# Editing a minibinder against a DUF3347 domain-containing protein

The starting design was a helical minibinder of 71 residues, with helices 1 and 4 set against a loop-rich patch of a DUF3347 domain-containing protein. All structures and binding effects here were computed, and none was tested experimentally.

Target: MKNLSILFLALLSVSLFSCKDNTKEAELEVVTVDTAPESKETYEVAQTDAVFKDSKVEAVFNQYIKVEAALVNTDAQATSSAAKDLESMLKEVKLDEEVQKAVSIIASSDDIKIQRENFEHLSDGIEKMLEGSLESGMLYKQYCPMAFNNRGASWISSSKDILNPYFGDKMLKCGRVDAEIK

Starting binder: QELDEEGMIRFEQMMEFYQEQKEEHPFENYEEFFEAFAEKYGLSEDEKEEFKEFLEEHPNLLSFFKEYFDQ

In silico complex, binder last:
């Protein structure tokens, strides 16, 4: 006493329920979720118009800027990776031993705090390397008074714009141009 | 801990306010700048006093702004 007609009516009922629920908002909710986690701000550091006397010094400076940009974005993995590339360049452009140690520490660390502490020493070395290195244009020494428990710290940038590598988003605009490097 | 965090937030706000108008230089002295900052961010008298105490404990922060205005 089992009829195909009963099975057919049950399928029709289920189909009507499925259509109502299936048209509602499933796809809209997915779009919302996918957008929010990926909307983290990503800051780009400006390219320089400065002209370098030595292309190896220029390459080191450009790689330093990649380390800086990763710190501005508070990205310890990108910071480490950029510093590894910088470390291999320093085999051809030798800086003071203290600066080379700082780069090695940044490259081998996954701790943004340790990386930022050593980035200050790296920035001092880059400033020294840049003395007499430009044919034209300028670079900028930036200063934030709040870095390292209000001791203050400096960095080198391609632009007057302030993108703070010691704080990232927490205090992105902390600083001012302290000196021009010509 | 919590006071240091509040002071850092206020300093960032004051830095942003400074960046917006340092080229225009619309204030004659630090005191005018500070009061305009406090008004923009809606600081109560108690909040102003707390931030002044924070800045006095950090003289390089205070001098950073005062050097711009007191010259």
């Amino acid at each position: 006493m089992k009829n195909l007609s009963i099975l057919f009516l049950a399928l029709l009922s289920v189909s009507l329920f499925s259509c109502k629920d299936n048209t509602k908002e499933a796809e809209l909710e997915v779009v919302t979720v996918d957008t929010a986690p990926e909307s983290k701000e990503t800051y780009e550091v400006a390219q320089t118009d400065a002209v370098f006397k030595d292309s190896k010094v220029e390459a080191v400076f450009n790689q330093y800027i990649k380390v800086e940009a990763a710190l501005v974005n508070t990205d310890a993995q990108a910071t480490s990776s950029a510093a590894k590339d910088l470390e291999s360049m320093l085999k051809e452009v030798k800086l003071d031993e203290e600066v080379q140690k700082a780069v090695s520490i940044i490259a081998s660390s996954d701790d943004i705090k340790i990386q930022r502490e050593n980035f200050e020493h790296l920035s001092d070395g880059i400033e020294k390397m840049l003395e007499g290195s430009l044919e034209s244009g300028m670079l900028y020494k930036q200063y934030c008074p709040m870095a390292f428990n209000n001791r203050g710290a400096s960095w080198i940038s391609s632009s007057k714009d302030i993108l703070n590598p010691y704080f990232g988003d927490k205090m992105l605009k902390c600083g001012r141009v302290d000196a021009e490097i010509k | 801990q919590e006071l240091d965090e509040e002071g850092m937030i206020r300093f960032e706000q004051m830095m942003e306010f400074y960046q917006e108008q340092k080229e225009e230089h619309p204030f004659e002295n630090y005191e005018e700048f500070f009061e305009a900052f406090a008004e923009k961010y809606g600081l109560s008298e108690d909040e102003k006093e707390e931030f002044k105490e924070f800045l006095e404990e950090h003289p390089n922060l205070l001098s950073f702004f005062k050097e711009y205005f007191d010259q």

On helix 1, binder Met8, Phe11, Glu12 and Met15 covered target Pro145, Met146, Met171 and Cys174, while binder Gln19 hydrogen-bonded to the target backbone. Binder His58, in a loop, and Asn60 and Leu61, on helix 4, gathered around target Asn150. Binder Phe64 and Glu67 met target Arg176. Each mutant was made from, and compared with, the best design so far, called the parent.

## The two contact helices and the His58 loop

The mutant E12Q, F64Y, E67L was predicted to lose affinity. In the parent, Glu12 lay against target Met171, Phe64 against target Tyr143, Pro145 and Arg176, and Glu67 formed a salt bridge with that arginine. Leucine cannot pair charges, which may have contributed, but the mutant could not be placed reliably.

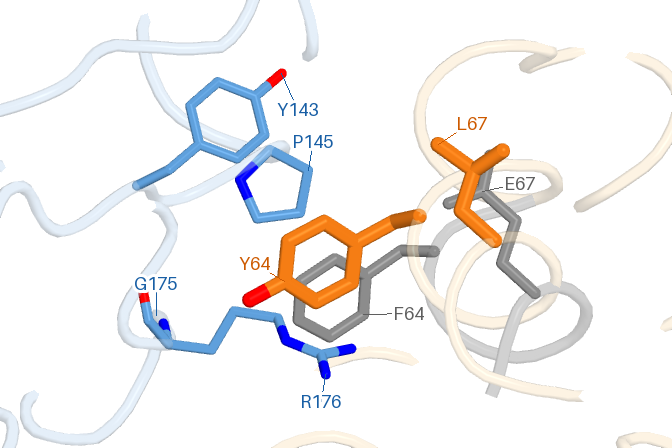
F64Y and E67L beside target Tyr143, Pro145 and Arg176, with old side chains gray, new ones orange and target residues blue. Only one of the repeated predictions is pictured each time, with dashes for its possible hydrogen bonds; only those that persist from model to model count as bonds in the text.

When the binder took on H58L, the modelled result was a loss of binding. His58 had hydrogen-bonded to target Asn150, which a leucine side chain cannot do. That was a plausible cause, although no dependable model of the new complex emerged.

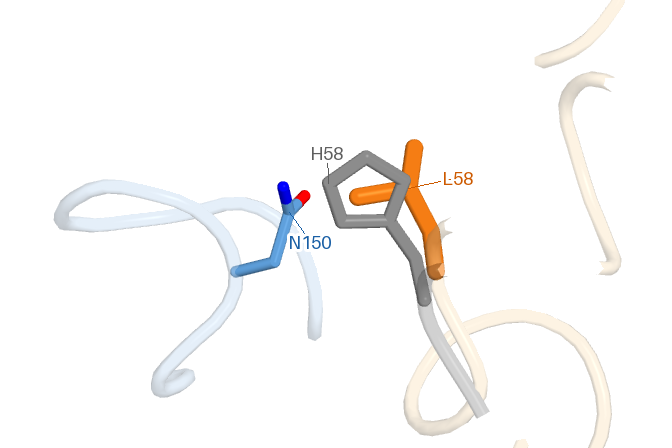
H58L beside target Asn150.

With M8F and E12K, the binder was predicted to hold the target more tightly, and this mutant became the parent. Phe8 kept the methionine's contacts with target Met146 and Met171 and added Phe167 and Lys170. Binder Lys12 rested on target Met171, as the glutamate had, and binder Phe11 now reached it too. The broader ring may have covered more nonpolar surface, but neither edit was tried alone.

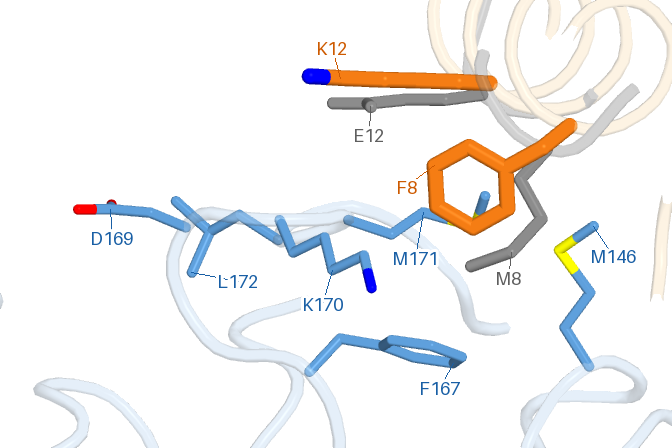
M8F and E12K among target Met146, Phe167, Lys170 and Met171.

The mutant E5L, F11W, L61A showed a computed drop in affinity. Binder Leu61 had pressed against target Pro145, Met146 and Asn150, whereas alanine only grazed the first two. Binder Trp11 gained no new partners, Phe8 lost target Met146, and binder position 5 made no lasting contact either way. Thinner packing seemed a likely cause.

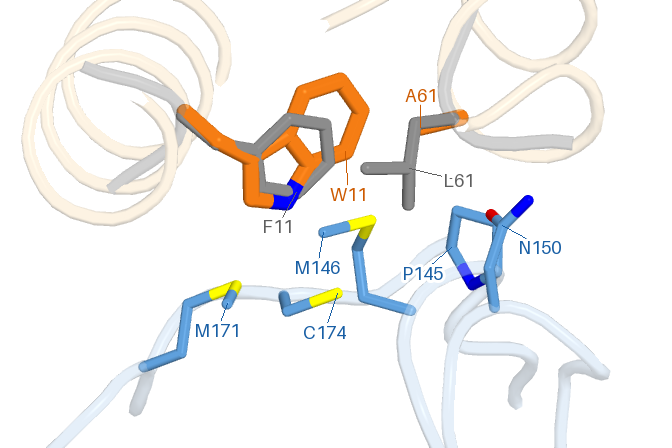
F11W and L61A near target Pro145, Met146, Asn150 and Met171, with the old binder overlaid on the new pose.

Giving the binder N60Q brought a large predicted loss of binding. Asn60 had hydrogen-bonded to the backbone of target Pro145 and Asn150, while glutamine bonded to target Tyr143 and the Arg151 backbone. Both residues carry an amide, so the extra methylene probably made the side chain too long for this site.

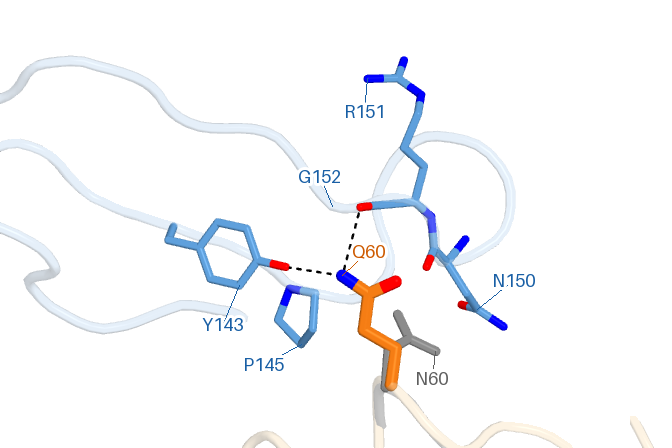
N60Q near target Tyr143, Pro145, Asn150 and Arg151, with the old binder overlaid on the new pose.

With D4P and H58Y, the modelled binder held on less tightly. Binder position 4 had no regular partner before or after. Tyr58 leaned on target Asn150 without the histidine's hydrogen bond, which suggested, as H58L had, that the bond mattered.

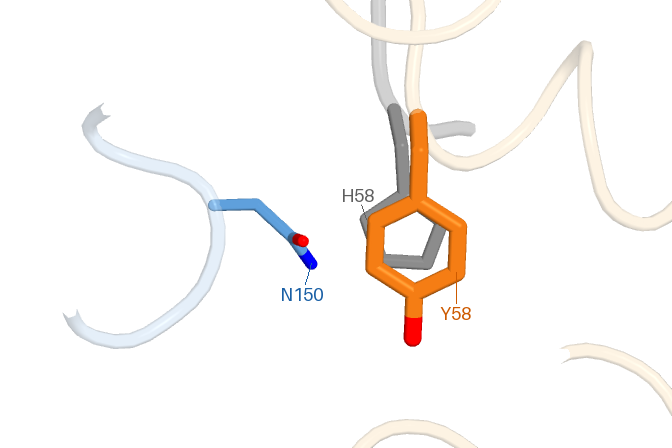
H58Y beside target Asn150.

## Helix 4 and the binder's N-terminus

The mutant Q1S, F64K suffered a large loss in predicted affinity. Binder Gln1 had merely brushed target Asn149, but Phe64 had nestled against target Tyr143, Pro145, Gly175 and Arg176. Swapping that ring for a positive charge beside an arginine was the likelier problem, though the mutant's placement was too uncertain to tell.

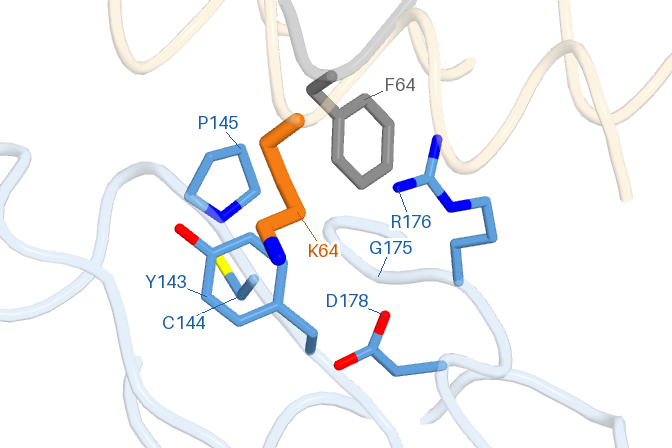
F64K near target Tyr143, Pro145, Gly175 and Arg176, with the mutant overlaid on the parent's pose.

When the binder took on N60D and L61F, computed binding fell sharply. Aspartate lacks the amide hydrogens that Asn60 could offer the target backbone, and phenylalanine may have been too bulky for Leu61's place on target Pro145, Met146 and Asn150. There was no trustworthy bound structure to check either idea against.

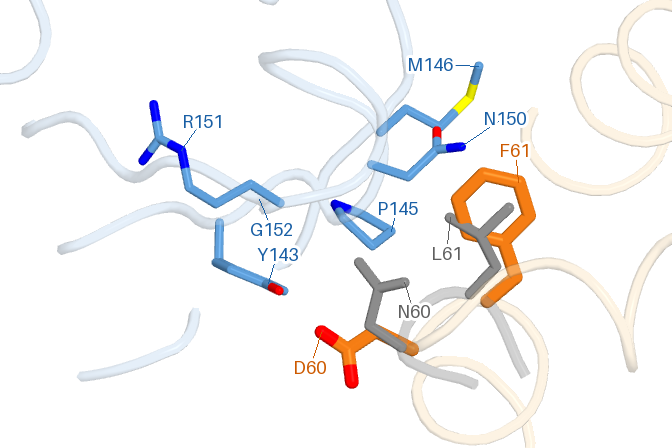
N60D and L61F near target Pro145, Met146, Asn150 and Arg151.

With L3Y and Y68K, the binder was expected to bind less tightly. Leu3 had sat on target Met146, whereas tyrosine only skimmed target Asn149 and Asn150. Binder Lys68 gave up the faint contact Tyr68 had with target Arg176. Less cover for the methionine may explain part of the loss.

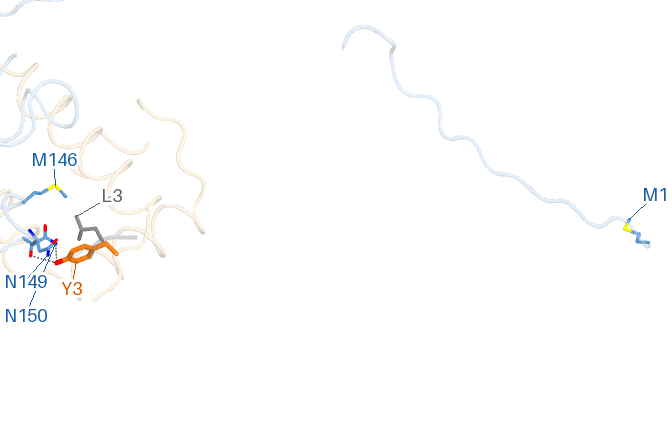
L3Y near target Met146, Asn149 and Asn150.

## Along helix 1

The mutant F11Q gained predicted affinity and became the parent. Phe11 had lain against target Pro145, Met146 and Met171, while glutamine kept Met146 and hydrogen-bonded to target Asn150. Its neighbours adjusted: binder Met15 picked up target Pro145 and Met146, binder Asn60 traded its earlier bonds for the target Arg151 backbone, and binder Leu61 left Asn150. The edit apparently added a polar contact while Met15 took over some of the packing.

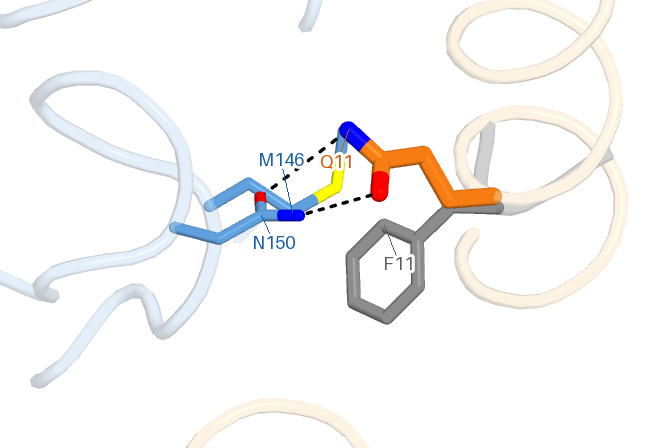
F11Q beside target Met146 and Asn150, with the old binder overlaid on the new pose.

Adding E2R, Q11I and K22Y produced a large modelled loss of binding. Binder Ile11 touched target Met146 and Met171 but could not hydrogen-bond to Asn150, and binder positions 2 and 22 made glancing contacts at most. Binder Gln19 gained target Ile162, but binder Lys12 lost its bond to the target Lys170 backbone and Met15 slipped off target Met146. This fitted a preference for glutamine at position 11 without isolating it.

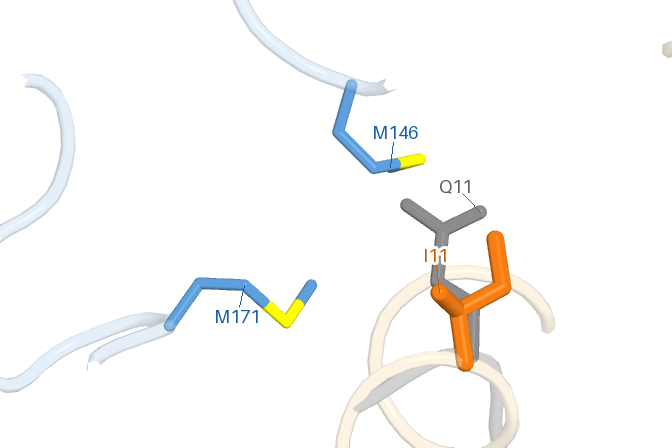
Q11I beside target Met146 and Met171, with the old binder overlaid on the new pose.

With Q19N and Y68F, the binder was predicted to bind about as tightly, so the parent stayed. Binder Gln19 had bonded to the backbone of target Lys173 and Gly175, and the shorter asparagine reached only Lys173. Either ring at binder position 68 just brushed target Arg176. The missing bond may have mattered little, or Y68F may have offset it.

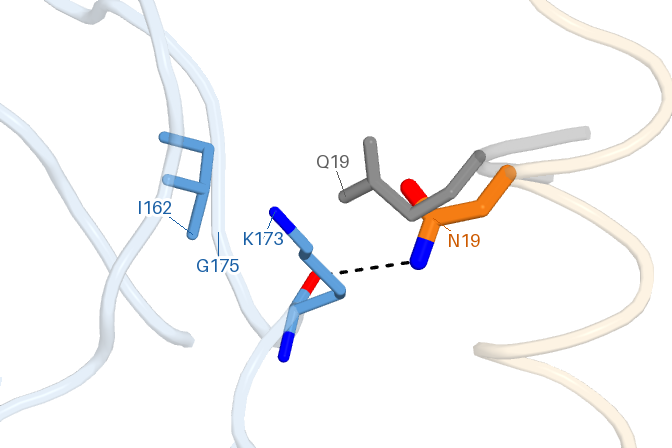
Q19N near target Ile162, Lys173 and Gly175.

## The rim and outer surface

The mutant G7E, D46E, Y68F showed a computed gain in affinity and was carried forward as the parent. Binder positions 7 and 46 had no persistent target contact before or after, and Phe68 grazed target Arg176 as tyrosine had. The contacts did not explain the gain.

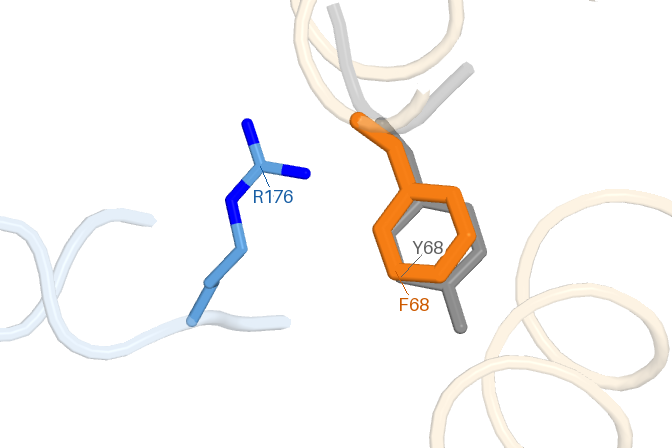
Y68F beside target Arg176.

When the binder took on E28K and F54M, predicted binding weakened. Position 28 stayed out of steady contact, and both residues at 54 only skimmed target Asn150. Binder Phe8 gained contact with target Met146, but binder His58 lost its hydrogen bond to target Asn150, so the harm may have been indirect.

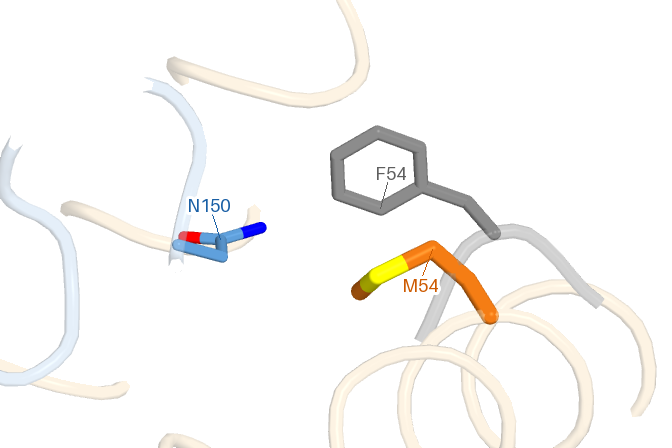
F54M beside target Asn150.

With Y41Q, E57G and S63N, the modelled binder held on about as tightly, and the parent was kept. None of these binder positions engaged the target consistently before or after, which fitted the neutral result.

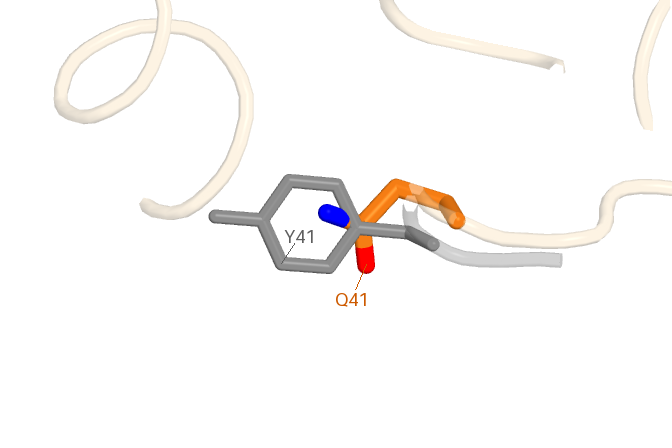
Y41Q, with no target residue near enough to draw.

## What this target wants from a binder

The best design carried G7E, M8F, F11Q, E12K, D46E and Y68F. It was predicted to bind far better than the start, and its interface was modelled with confidence.

Final binder: QELDEEEFIRQKQMMEFYQEQKEEHPFENYEEFFEAFAEKYGLSEEEKEEFKEFLEEHPNLLSFFKEFFDQ

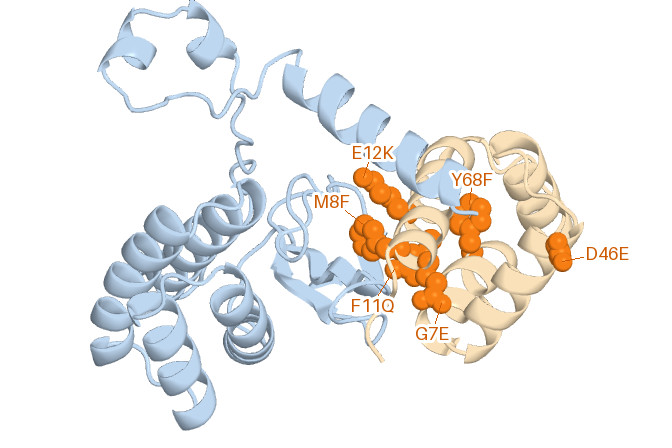
The whole final complex, with the target pale blue, the binder pale orange and side chains that differ from the start as orange spheres.

On binder helix 1, the predictions favored nonpolar cover mixed with well-placed hydrogen bonds. Aromatic Phe8 lay on target Phe167 and Lys170, long-chained Lys12 on target Met171, and flexible Met15 across target Pro145, Met146, Met171 and Cys174. Binder Tyr18 and Gln19 bonded to target Arg176 and the nearby backbone, respectively.

Around target Asn150 they favored polar partners, namely binder Gln11 and His58, with the short amide of Asn60 on the adjacent target backbone. On helix 4, the best design kept aliphatic Leu61 on target Pro145, aromatic Phe64 against target Tyr143 and Arg176, and acidic Glu67 paired with that arginine, although these three were never edited alone.

The predictions argued most directly against glutamine at binder position 60 and leucine at 58. Combined edits also cast doubt on tryptophan or isoleucine at 11, tyrosine at 58, aspartate at 60, a much smaller or bulkier residue at 61, and lysine or tyrosine at 64.